Editing an antibody against a Sphingomonas head-tail connector protein

The surface this antibody covers on the Sphingomonas head-tail connector protein centers on a helix rich in lysine and arginine. Around it lie an acidic loop, the start of the chain, a stretch of mostly small residues and a tryptophan near the far end. Nothing here is measured in a lab: the structures are predicted, and each effect is judged by how the model rates the interface.

The target sequence: MTELVALSDIKNDLGLDPGATDQDARIKRLIKAARRSVEKRIGYSVVGDEPTIPVDDIDVVRQAICLIVATWFALPEGVSVDGRAGSAELPLGVSWLLDPVAKWAED

The starting heavy and light variable domains: VH: QVQLQETGGGLVQPGGSMKISCVTSGFKSSDYDMSWVRQSPGKGLEWVAEIENKYDDYTTYYAPSVKGRFTVSRDDSQNMVYLQMNNLRAEDTGIYYCAQQTSHRYAADYWGQGTTVTVSS VL: DIVLTQTPLTLPVSPGQRATISCRASQSLSLFGNSGLNWYQQKPGQPPKLLVHAGRNLASGVPARFSGSGSGTDFTLTIHPVEPEDFATYYCQQALGTVETFGGGTKLEIK

Computed backbone of the complex, before any changes:
């Protein structure tokens, strides 16, 4: 099944050469980690045969995933997918994007 | 209605092997991550292993205490999750629970009743 | 591994009073303005039951007398008022990393 955010779109956003593949494995892991973290935050699934996210919220979630991946990619190599993926500071805009779409709305 | 039932526990000698199973129903198993959590007498809960859903390529993760000795697997067509346990030790003794993590991997909403594994000479 | 330290180990209370259980993490559990910390209740002979997920969100069917709070590394489960059916063991759990961990548990006992 395909991620909501494509590897090629992330490489373009990061200014990476489309033909250079040396970071592809790292970026794929970051995309997966970001998507799963967002799913935890909003209470909806966005992949699978029957994702539960409302259709109107997909673009906002895609943007949030992109922001998270870009932030994690800029960190020193010591921050890995196997490590503390949620320990890095994230842009304030991530919370702003995700708060309105969360399944259990909190004030 | 989601149901989980563990089977296959019993007595085994140190160094032995055992395979336990979890039968699932009431949900499309290929969409969900599944995990094993154990509890020994007088101790708390200990996460053991996780196997991700089909769309995350069934990736497996293990607690350090069992890595290299235990293998989690699943057969979604039969609604089964398995835990193969090799080189068993006394500290592996406990009740083993199968748990369904929600589609967002943040919590285990559904648990089986557990199956007891006893490692004793 | 993220270590979760629960205090107290045993908490004697009388029905009708307030119970406060603490969970401290060895590193931040922040998750986009929420927390990656869950609380479970376990009664003897039963599997654990989810009470609170993502720091403060009550699971379906959990009474409003339960509440989760805290952020970063310090979390609290509060029960007010304590009812007779609430005497049980309570565990915190984090699932942010690839290795999940539980706290050591807090036994809520009748005083």
């Amino acid at each position: 099944m395909t991620e909501l955010v494509a590897l090629s779109d992330i490489k373009n956003d990061l200014g990476l050469d489309p033909g250079a593949t040396d970071q592809d494995a790292r970026i794929k892991r970051l995309i997966k980690a970001a998507r799963r973290s967002v799913e935890k935050r909003i209470g909806y699934s966005v992949v699978g045969d029957e994702p539960t996210i409302p259709v109107d919220d997909i673009d906002v979630v895609r943007q949030a995933i992109c922001l998270i991946v870009a932030t994690w990619f800029a960190l020193p190599e010591g921050v890995s997918v196997d490590g503390r993926a949620g320990s890095a500071e994230l842009p304030l805009g991530v919370s702003w994007l995700l708060d309105p779409v969360a399944k259990w709305a909190e004030d | 209605q989601v149901q989980l039932q563990e089977t296959g526990g019993g007595l085994v000698q140190p160094g032995g092997s055992m395979k336990i199973s979890c039968v699932t129903s009431g949900f499309k198993s290929s969409d969900y991550d599944m995990s094993w959590v154990r509890q020994s007498p007088g101790k708390g809960l200990e996460w053991v292993a996780e196997i991700e859903n089909k769309y995350d390529d069934y990736t497996t993760y293990y607690a350090p205490s069992v890595k290299g000795r235990f293998t989690v697997s699943r057969d979604d067509s039969q609604n089964m999750v398995y835990l193969q346990m090799n080189n068993l030790r006394a500290e592996d003794t406990g009740i083993y629970y199968c748990a369904q993590q929600t589609s967002h991997r943040y919590a285990a909403d559904y648990w089986g009743q557990g199956t007891t594994v006893t490692v004793s000479s | 591994d993220i270590v979760l330290t629960q205090t107290p180990l045993t908490l004697p209370v009388s029905p009708g009073q307030r119970a406060t259980i603490s969970c401290r993490a060895s590193q931040s559990l922040s998750l986009f303005g929420n927390s990656g910390l869950n609380w479970y209740q376990q009664k003897p002979g039963q599997p654990p039951k989810l009470l609170v997920h993502a720091g403060r969100n009550l699971a379906s069917g959990v009474p409003a007398r339960f509440s989760g709070s805290g952020s970063g590394t310090d979390f609290t489960l509060t029960i007010h008022p304590v009812e007779p059916e609430d005497f049980a063991t309570y565990y915190c759990q984090q699932a942010l990393g690839t290795v999940e961990t539980f706290g050591g548990g807090t036994k809520l006992e009748i005083k």

Numbering runs sequentially along each chain, without an antibody numbering scheme. Antibody residues are marked heavy or light, and all others belong to the target.

At the start, heavy Asp33, Glu52 and Asp56 form salt bridges with a basic patch made of the target's Lys32, Arg35 and Arg36. Heavy Lys28 and heavy Tyr55 reach Asp49 in the acidic loop, light Phe32 nestles among Val38, Ile68, Leu90 and Val94, and both chains touch Trp104. Each mutant is made from and compared with the baseline, the best design so far.

The first mutant, heavy Y55I/H104N with light L96I, is predicted to weaken binding. In the baseline, heavy Tyr55 rests on Met1 and Gly48 and hydrogen bonds to Asp49, while heavy His104 and light Leu96 only graze the target. The model cannot place the mutant reliably, so there are no new contacts to show which edit matters.

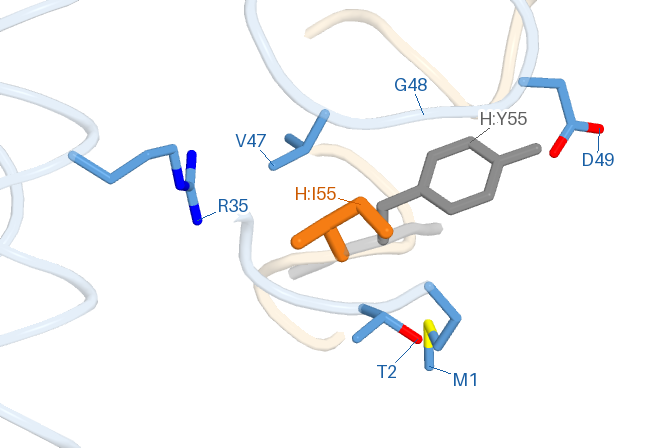
Heavy Y55I near Met1, Gly48 and Asp49, with the old side chain in gray, the new one in orange and target residues in blue. These views use one predicted model apiece and draw its polar contacts as dashes; the text follows the consensus of the predictions, so the two can differ.

Heavy D33P is predicted to be damaging. The aspartate pairs with Arg36, and the mutant has no trustworthy pose. Proline both removes the charge and constrains the backbone of the first heavy loop, and either could be responsible.

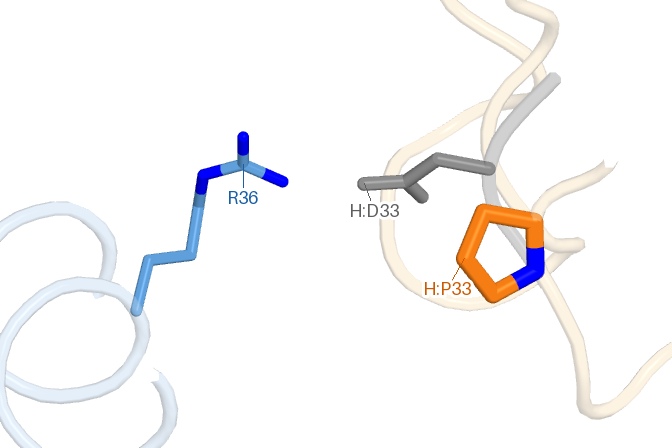
Heavy D33P beside the target's Arg36.

The calculation disfavors heavy D31I with light H53W. Heavy Asp31 sits near the similarly charged Asp49, and light His53 lies against Trp104. Removing a possible repulsion does not pay off in this combination, and with no dependable pose the cause stays open.

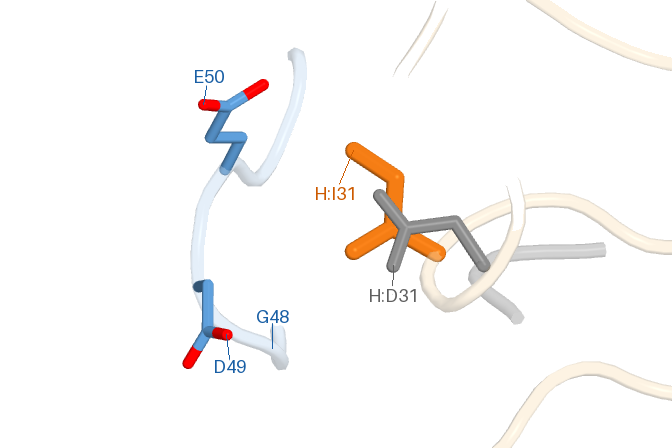
Heavy D31I next to Gly48, Asp49 and Glu50 of the target.

Heavy S103H/H104Y with light F32N is predicted to boost binding and becomes the baseline. The pose shifts. Heavy His103 meets Ser45 and makes a backbone hydrogen bond to Lys40, where serine had no lasting contact. Heavy Tyr104 spreads over Lys40 through Gly43 and onto Trp104, where histidine only brushed Gly43.

Light Asn32 gives up most of the phenylalanine's hydrophobic packing, but keeps the backbone bond to Arg41 and adds hydrogen bonds to the backbone of Ala88 and Leu90. A small amide suits exposed backbone, though the gain belongs to the three edits together.

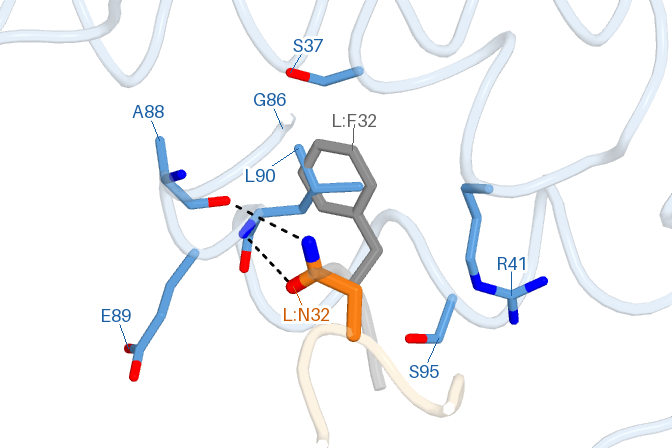
Light F32N among Ser37, Arg41, Ala88 and Leu90.

Heavy D31W/Y55F/Y106I is predicted to diminish binding sharply. In the baseline, heavy Asp31 hydrogen bonds to the backbone of Asp49 and Glu50, heavy Tyr55 to Asp49, and heavy Tyr106 to Arg36. The edits remove the oxygen atoms behind these bonds, a plausible reason why the model finds no convincing pose.

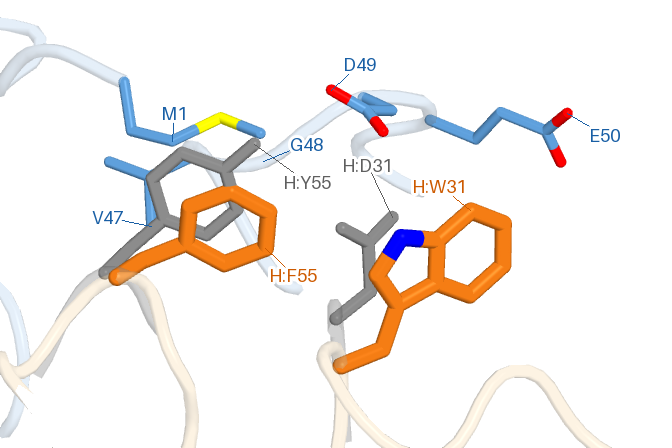
Heavy Y55F/D31W by Met1 and the target loop from Val47 to Glu50.

Light N57R is predicted to be tolerated, with no real change, and is not carried forward. Arginine lies against Trp104 as asparagine does. It can stack well on an aromatic ring, but no net benefit appears here.

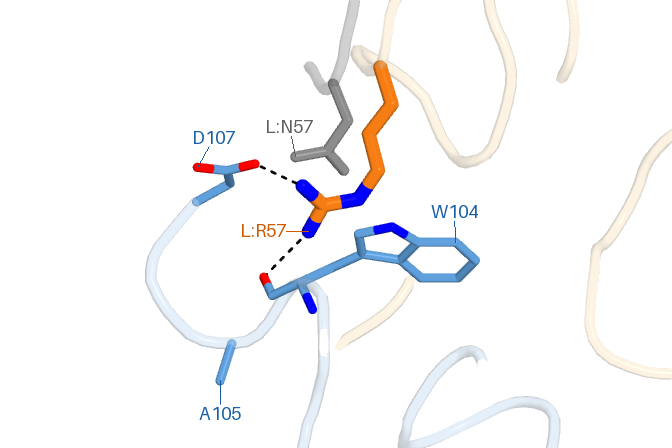
Light N57R with the target's Trp104, Ala105 and Asp107.

Heavy S30Y with light L31V is predicted to weaken binding. Heavy Tyr30 turns a faint contact with Asp49 into packing and a hydrogen bond, but heavy Lys28 loses its salt bridge to that same residue. The shorter light Val31 also gives up the leucine's hold on Ser87 and Glu89. The new contact apparently fails to cover these losses.

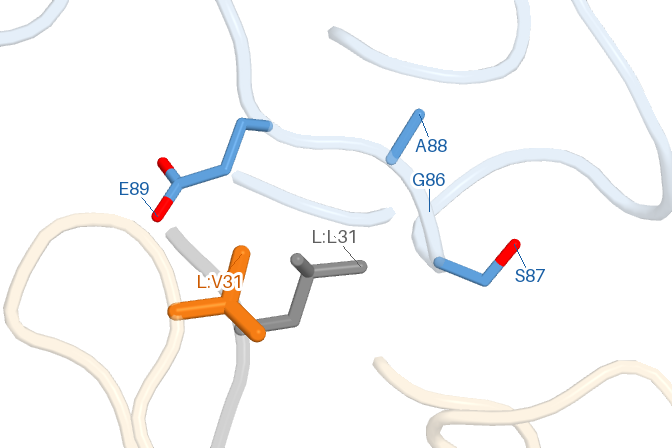
Light L31V along the target stretch from Gly86 to Glu89.

Heavy D57L with light G33L is disfavored by the calculation. Light Leu33 reaches Ser37, Arg41 and Leu90, where glycine hardly met the target. However, heavy Leu57 loses the aspartate's salt bridge to Lys32, and heavy Asp31 loosens on the acidic loop. Added hydrophobic packing may not make up for the polar contacts lost.

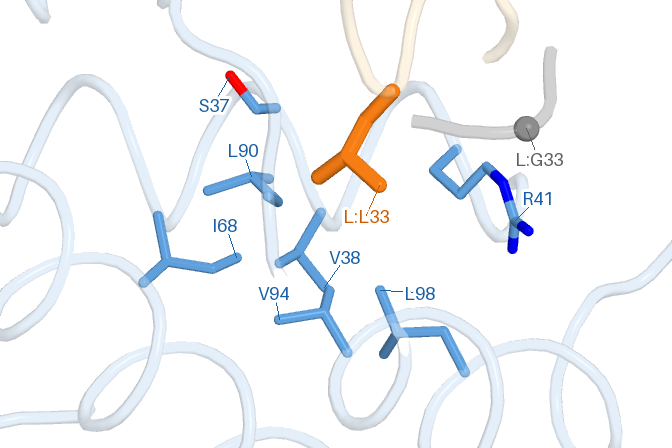
Light G33L near Ser37, Arg41 and Leu90, with the old antibody laid onto the new pose.

On its own, heavy Y104K is predicted to diminish binding. Lysine keeps the contact with Trp104 but loses the tyrosine's coverage of Lys40 through Gly43. A thin, positive side chain is probably a poor substitute for a broad ring beside a basic helix.

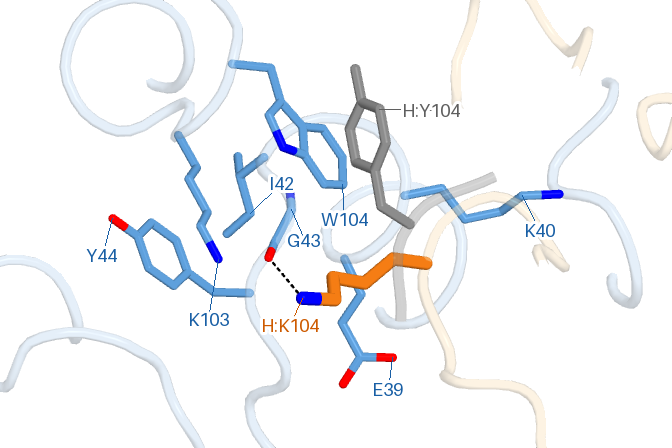
Heavy Y104K with the target's Lys40, Ile42, Gly43 and Trp104.

Heavy Y106W with light N34L is predicted to strengthen binding, and both edits join the baseline. Heavy Trp106 stays against Lys40 and trades the tyrosine's hydrogen bond to Arg36 for one to the Lys40 backbone. Light Leu34 touches Arg41 and Trp104 as well as Glu106, the asparagine's partner. Elsewhere, light Arg56 settles against Asp107. Both new side chains may profit from the nonpolar stems of the target's lysine and arginine, but neither is tested alone.

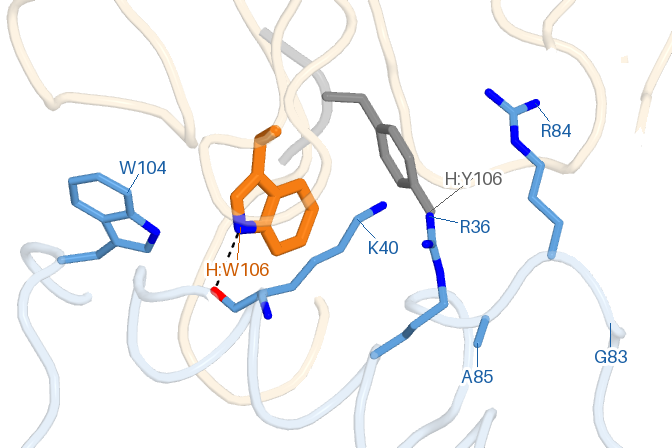
Heavy Y106W among Arg36, Lys40, Arg84 and Ala85.

Heavy R105K with light S35D/N57S is predicted to leave binding about the same, so the baseline stands. Heavy Lys105 leaves Trp104 and sits near the positive Lys103, light Asp35 loses the serine's hydrogen bond to Asp107, and light Ser57 only skims Trp104. These look like losses, and the contacts do not explain the neutral result.

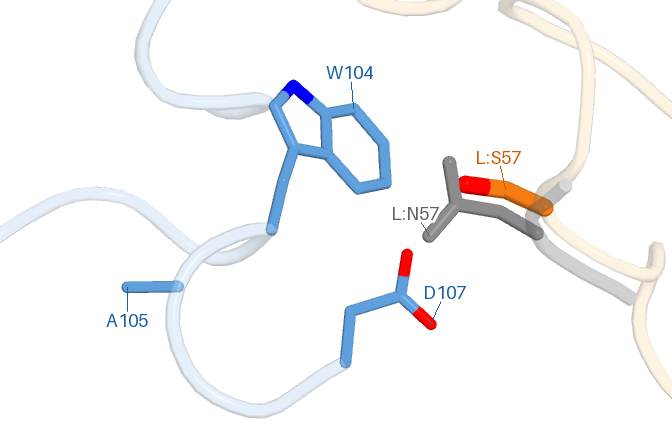
Light N57S beside the target's Trp104, Ala105 and Asp107.

Heavy E52D with light R56K is predicted to be damaging. Heavy Glu52 bridges to Lys32 and Arg36, whereas the shorter aspartate scarcely reaches Arg36. Light Lys56 rests on Glu106 and loses the arginine's salt bridge to Asp107. Both edits preserve charge, which suggests that reach and shape matter too.

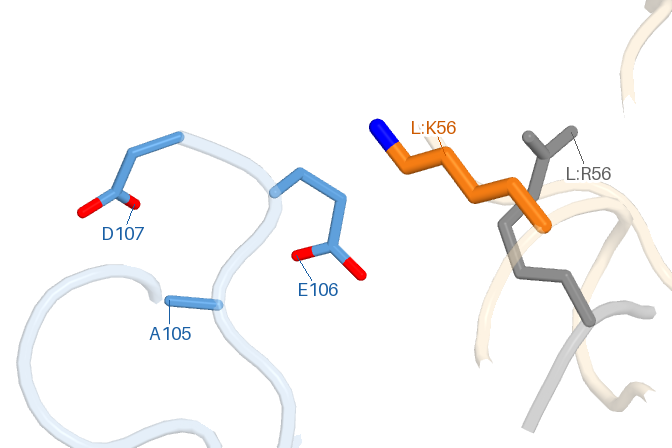
Light R56K at the target's Ala105, Glu106 and Asp107.

The calculation strongly disfavors heavy D56T with light N32M. Heavy Asp56 forms salt bridges with Arg35 and Arg36, and light Asn32 bonds to the backbone of Ala88 and Leu90. Threonine lacks the charge and methionine lacks the amide. No reliable pose emerges, and either loss or both could be the reason.

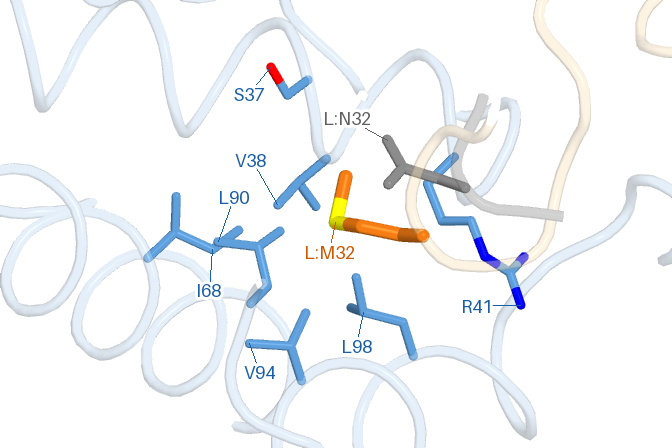
Light N32M near Val38, Arg41, Ile68, Leu90 and Val94.

Heavy Y55W is predicted to be tolerated but no better, and is left behind. Tryptophan keeps the contacts with Met1, Val47 and Gly48 and extends onto Thr2 and Asp49, while the hydrogen bond to Asp49 disappears. The changes may cancel, or neither may count for much.

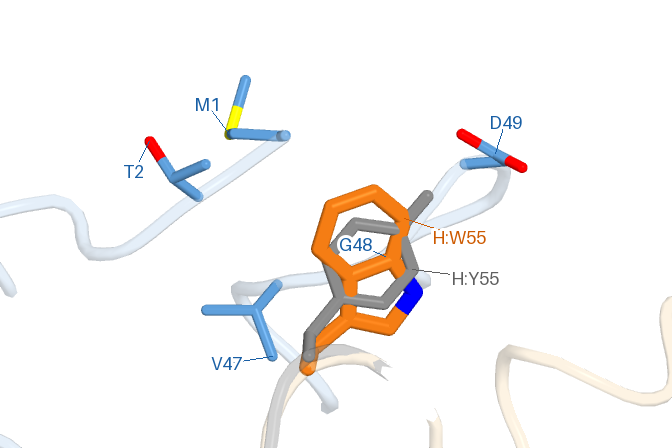
Heavy Y55W against Met1, Thr2, Val47, Gly48 and Asp49.

Heavy H103E/Y104L is predicted to weaken binding. In the current baseline, heavy His103 leans on Arg36 and hydrogen bonds to Glu39, while heavy Tyr104 covers Glu39 and Gly43 through Ser45. The new glutamate makes only glancing contacts, perhaps repelled by Glu39, and the leucine packs against just Gly43 and Trp104.

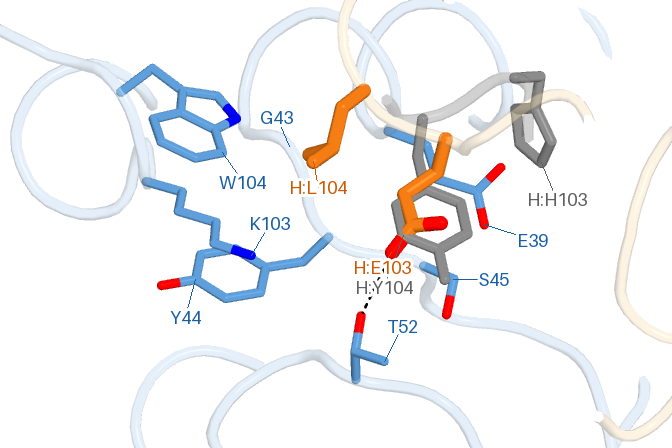
Heavy H103E/Y104L with the target's Glu39, Gly43, Ser45 and Trp104.

Heavy K28Q/D31Y is predicted to diminish binding. Glutamine loses the lysine's salt bridge to Asp49 and finds no stable replacement. Heavy Tyr31 hydrogen bonds to Asp49, but the aspartate's bonds to the loop backbone vanish, as does the bond from heavy Tyr55. Any relief from charge repulsion seems too small to compensate.

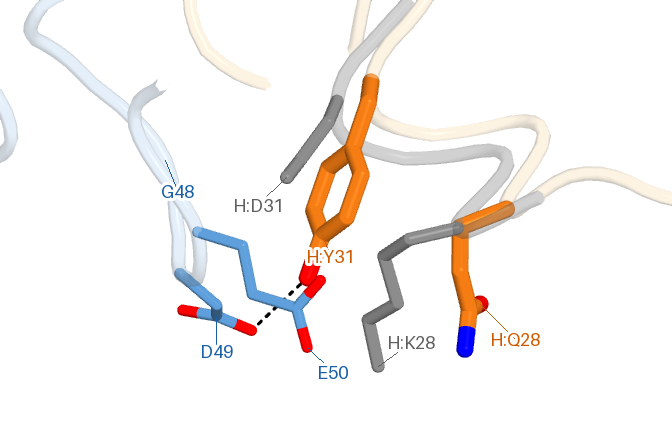
Heavy K28Q/D31Y facing the target's Gly48, Asp49 and Glu50.

Heavy E50S with light S35G is predicted to be severely damaging. Heavy Glu50 pairs with Arg84 and light Ser35 hydrogen bonds to Asp107, and neither replacement keeps a steady contact. The earlier mutant containing light S35D loses that hydrogen bond at no net cost, so suspicion falls on the salt bridge, although glycine could also loosen the light loop.

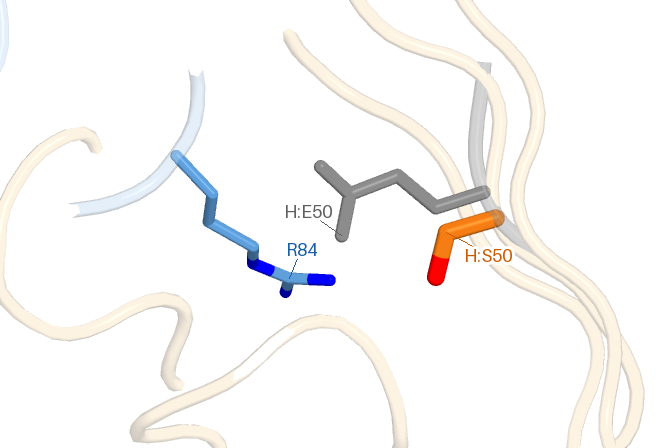
Heavy E50S opposite the target's Arg84.

Heavy Y55V is predicted to be advantageous and enters the baseline. Valine keeps the packing against Met1 and Val47 while giving up Gly48 and the hydrogen bond to Asp49. Elsewhere, heavy Lys28 reaches the target's Glu50, heavy Thr102 gains a backbone hydrogen bond to Lys40, and heavy Tyr104 packs against Trp104. A compact side chain may let the neighboring loops settle more closely. The similar isoleucine appears only with other edits on the starting design, so its poor showing does not rule this out.

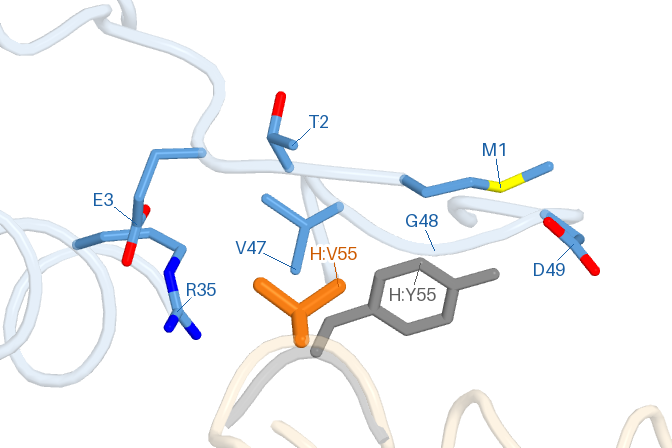
Heavy Y55V near Met1, Val47, Gly48 and Asp49.

That mutant is the best design overall. It carries heavy Y55V/S103H/H104Y/Y106W and light F32N/N34L, has a confidently modelled interface, and is favored over the start by a wide margin in the calculation.

The final sequences: VH: QVQLQETGGGLVQPGGSMKISCVTSGFKSSDYDMSWVRQSPGKGLEWVAEIENKVDDYTTYYAPSVKGRFTVSRDDSQNMVYLQMNNLRAEDTGIYYCAQQTHYRWAADYWGQGTTVTVSS VL: DIVLTQTPLTLPVSPGQRATISCRASQSLSLNGLSGLNWYQQKPGQPPKLLVHAGRNLASGVPARFSGSGSGTDFTLTIHPVEPEDFATYYCQQALGTVETFGGGTKLEIK

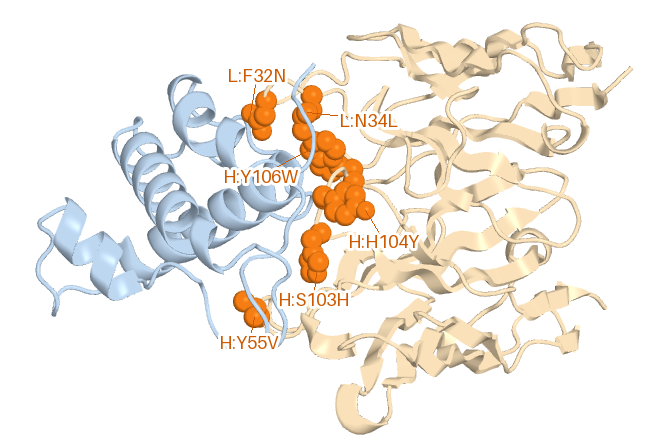
The whole final complex, with the target in pale blue, the antibody in pale orange and the side chains that differ from the start as orange spheres.

Against this target, the predictions favor acidic side chains with enough reach to meet its basic residues: heavy Asp33, Glu52 and Asp56 for the target's Lys32, Arg35 and Arg36, and heavy Glu50 for Arg84. At the acidic loop they favor keeping the positive heavy Lys28 and also heavy Asp31, which bonds to the target backbone despite the nearby like charge. Beside Met1 and Val47, a small hydrophobic valine at heavy 55 does better than tyrosine or tryptophan.

Around Lys40, Gly43 and Trp104, the favored design has rings at heavy 103, 104 and 106. Its light chain adds a leucine at 34 against Arg41, an amide at 32 for the backbone of Ala88 and Leu90, and an arginine at 56 for Asp107. Most of these preferences come from combined edits and are less certain than those at heavy 33, 55 and 104, while light 57 appears permissive. The predictions argue against shortening or neutralizing the salt-bridging acids, putting lysine at heavy 104, and trading side chains that bond to the target backbone for hydrophobic bulk.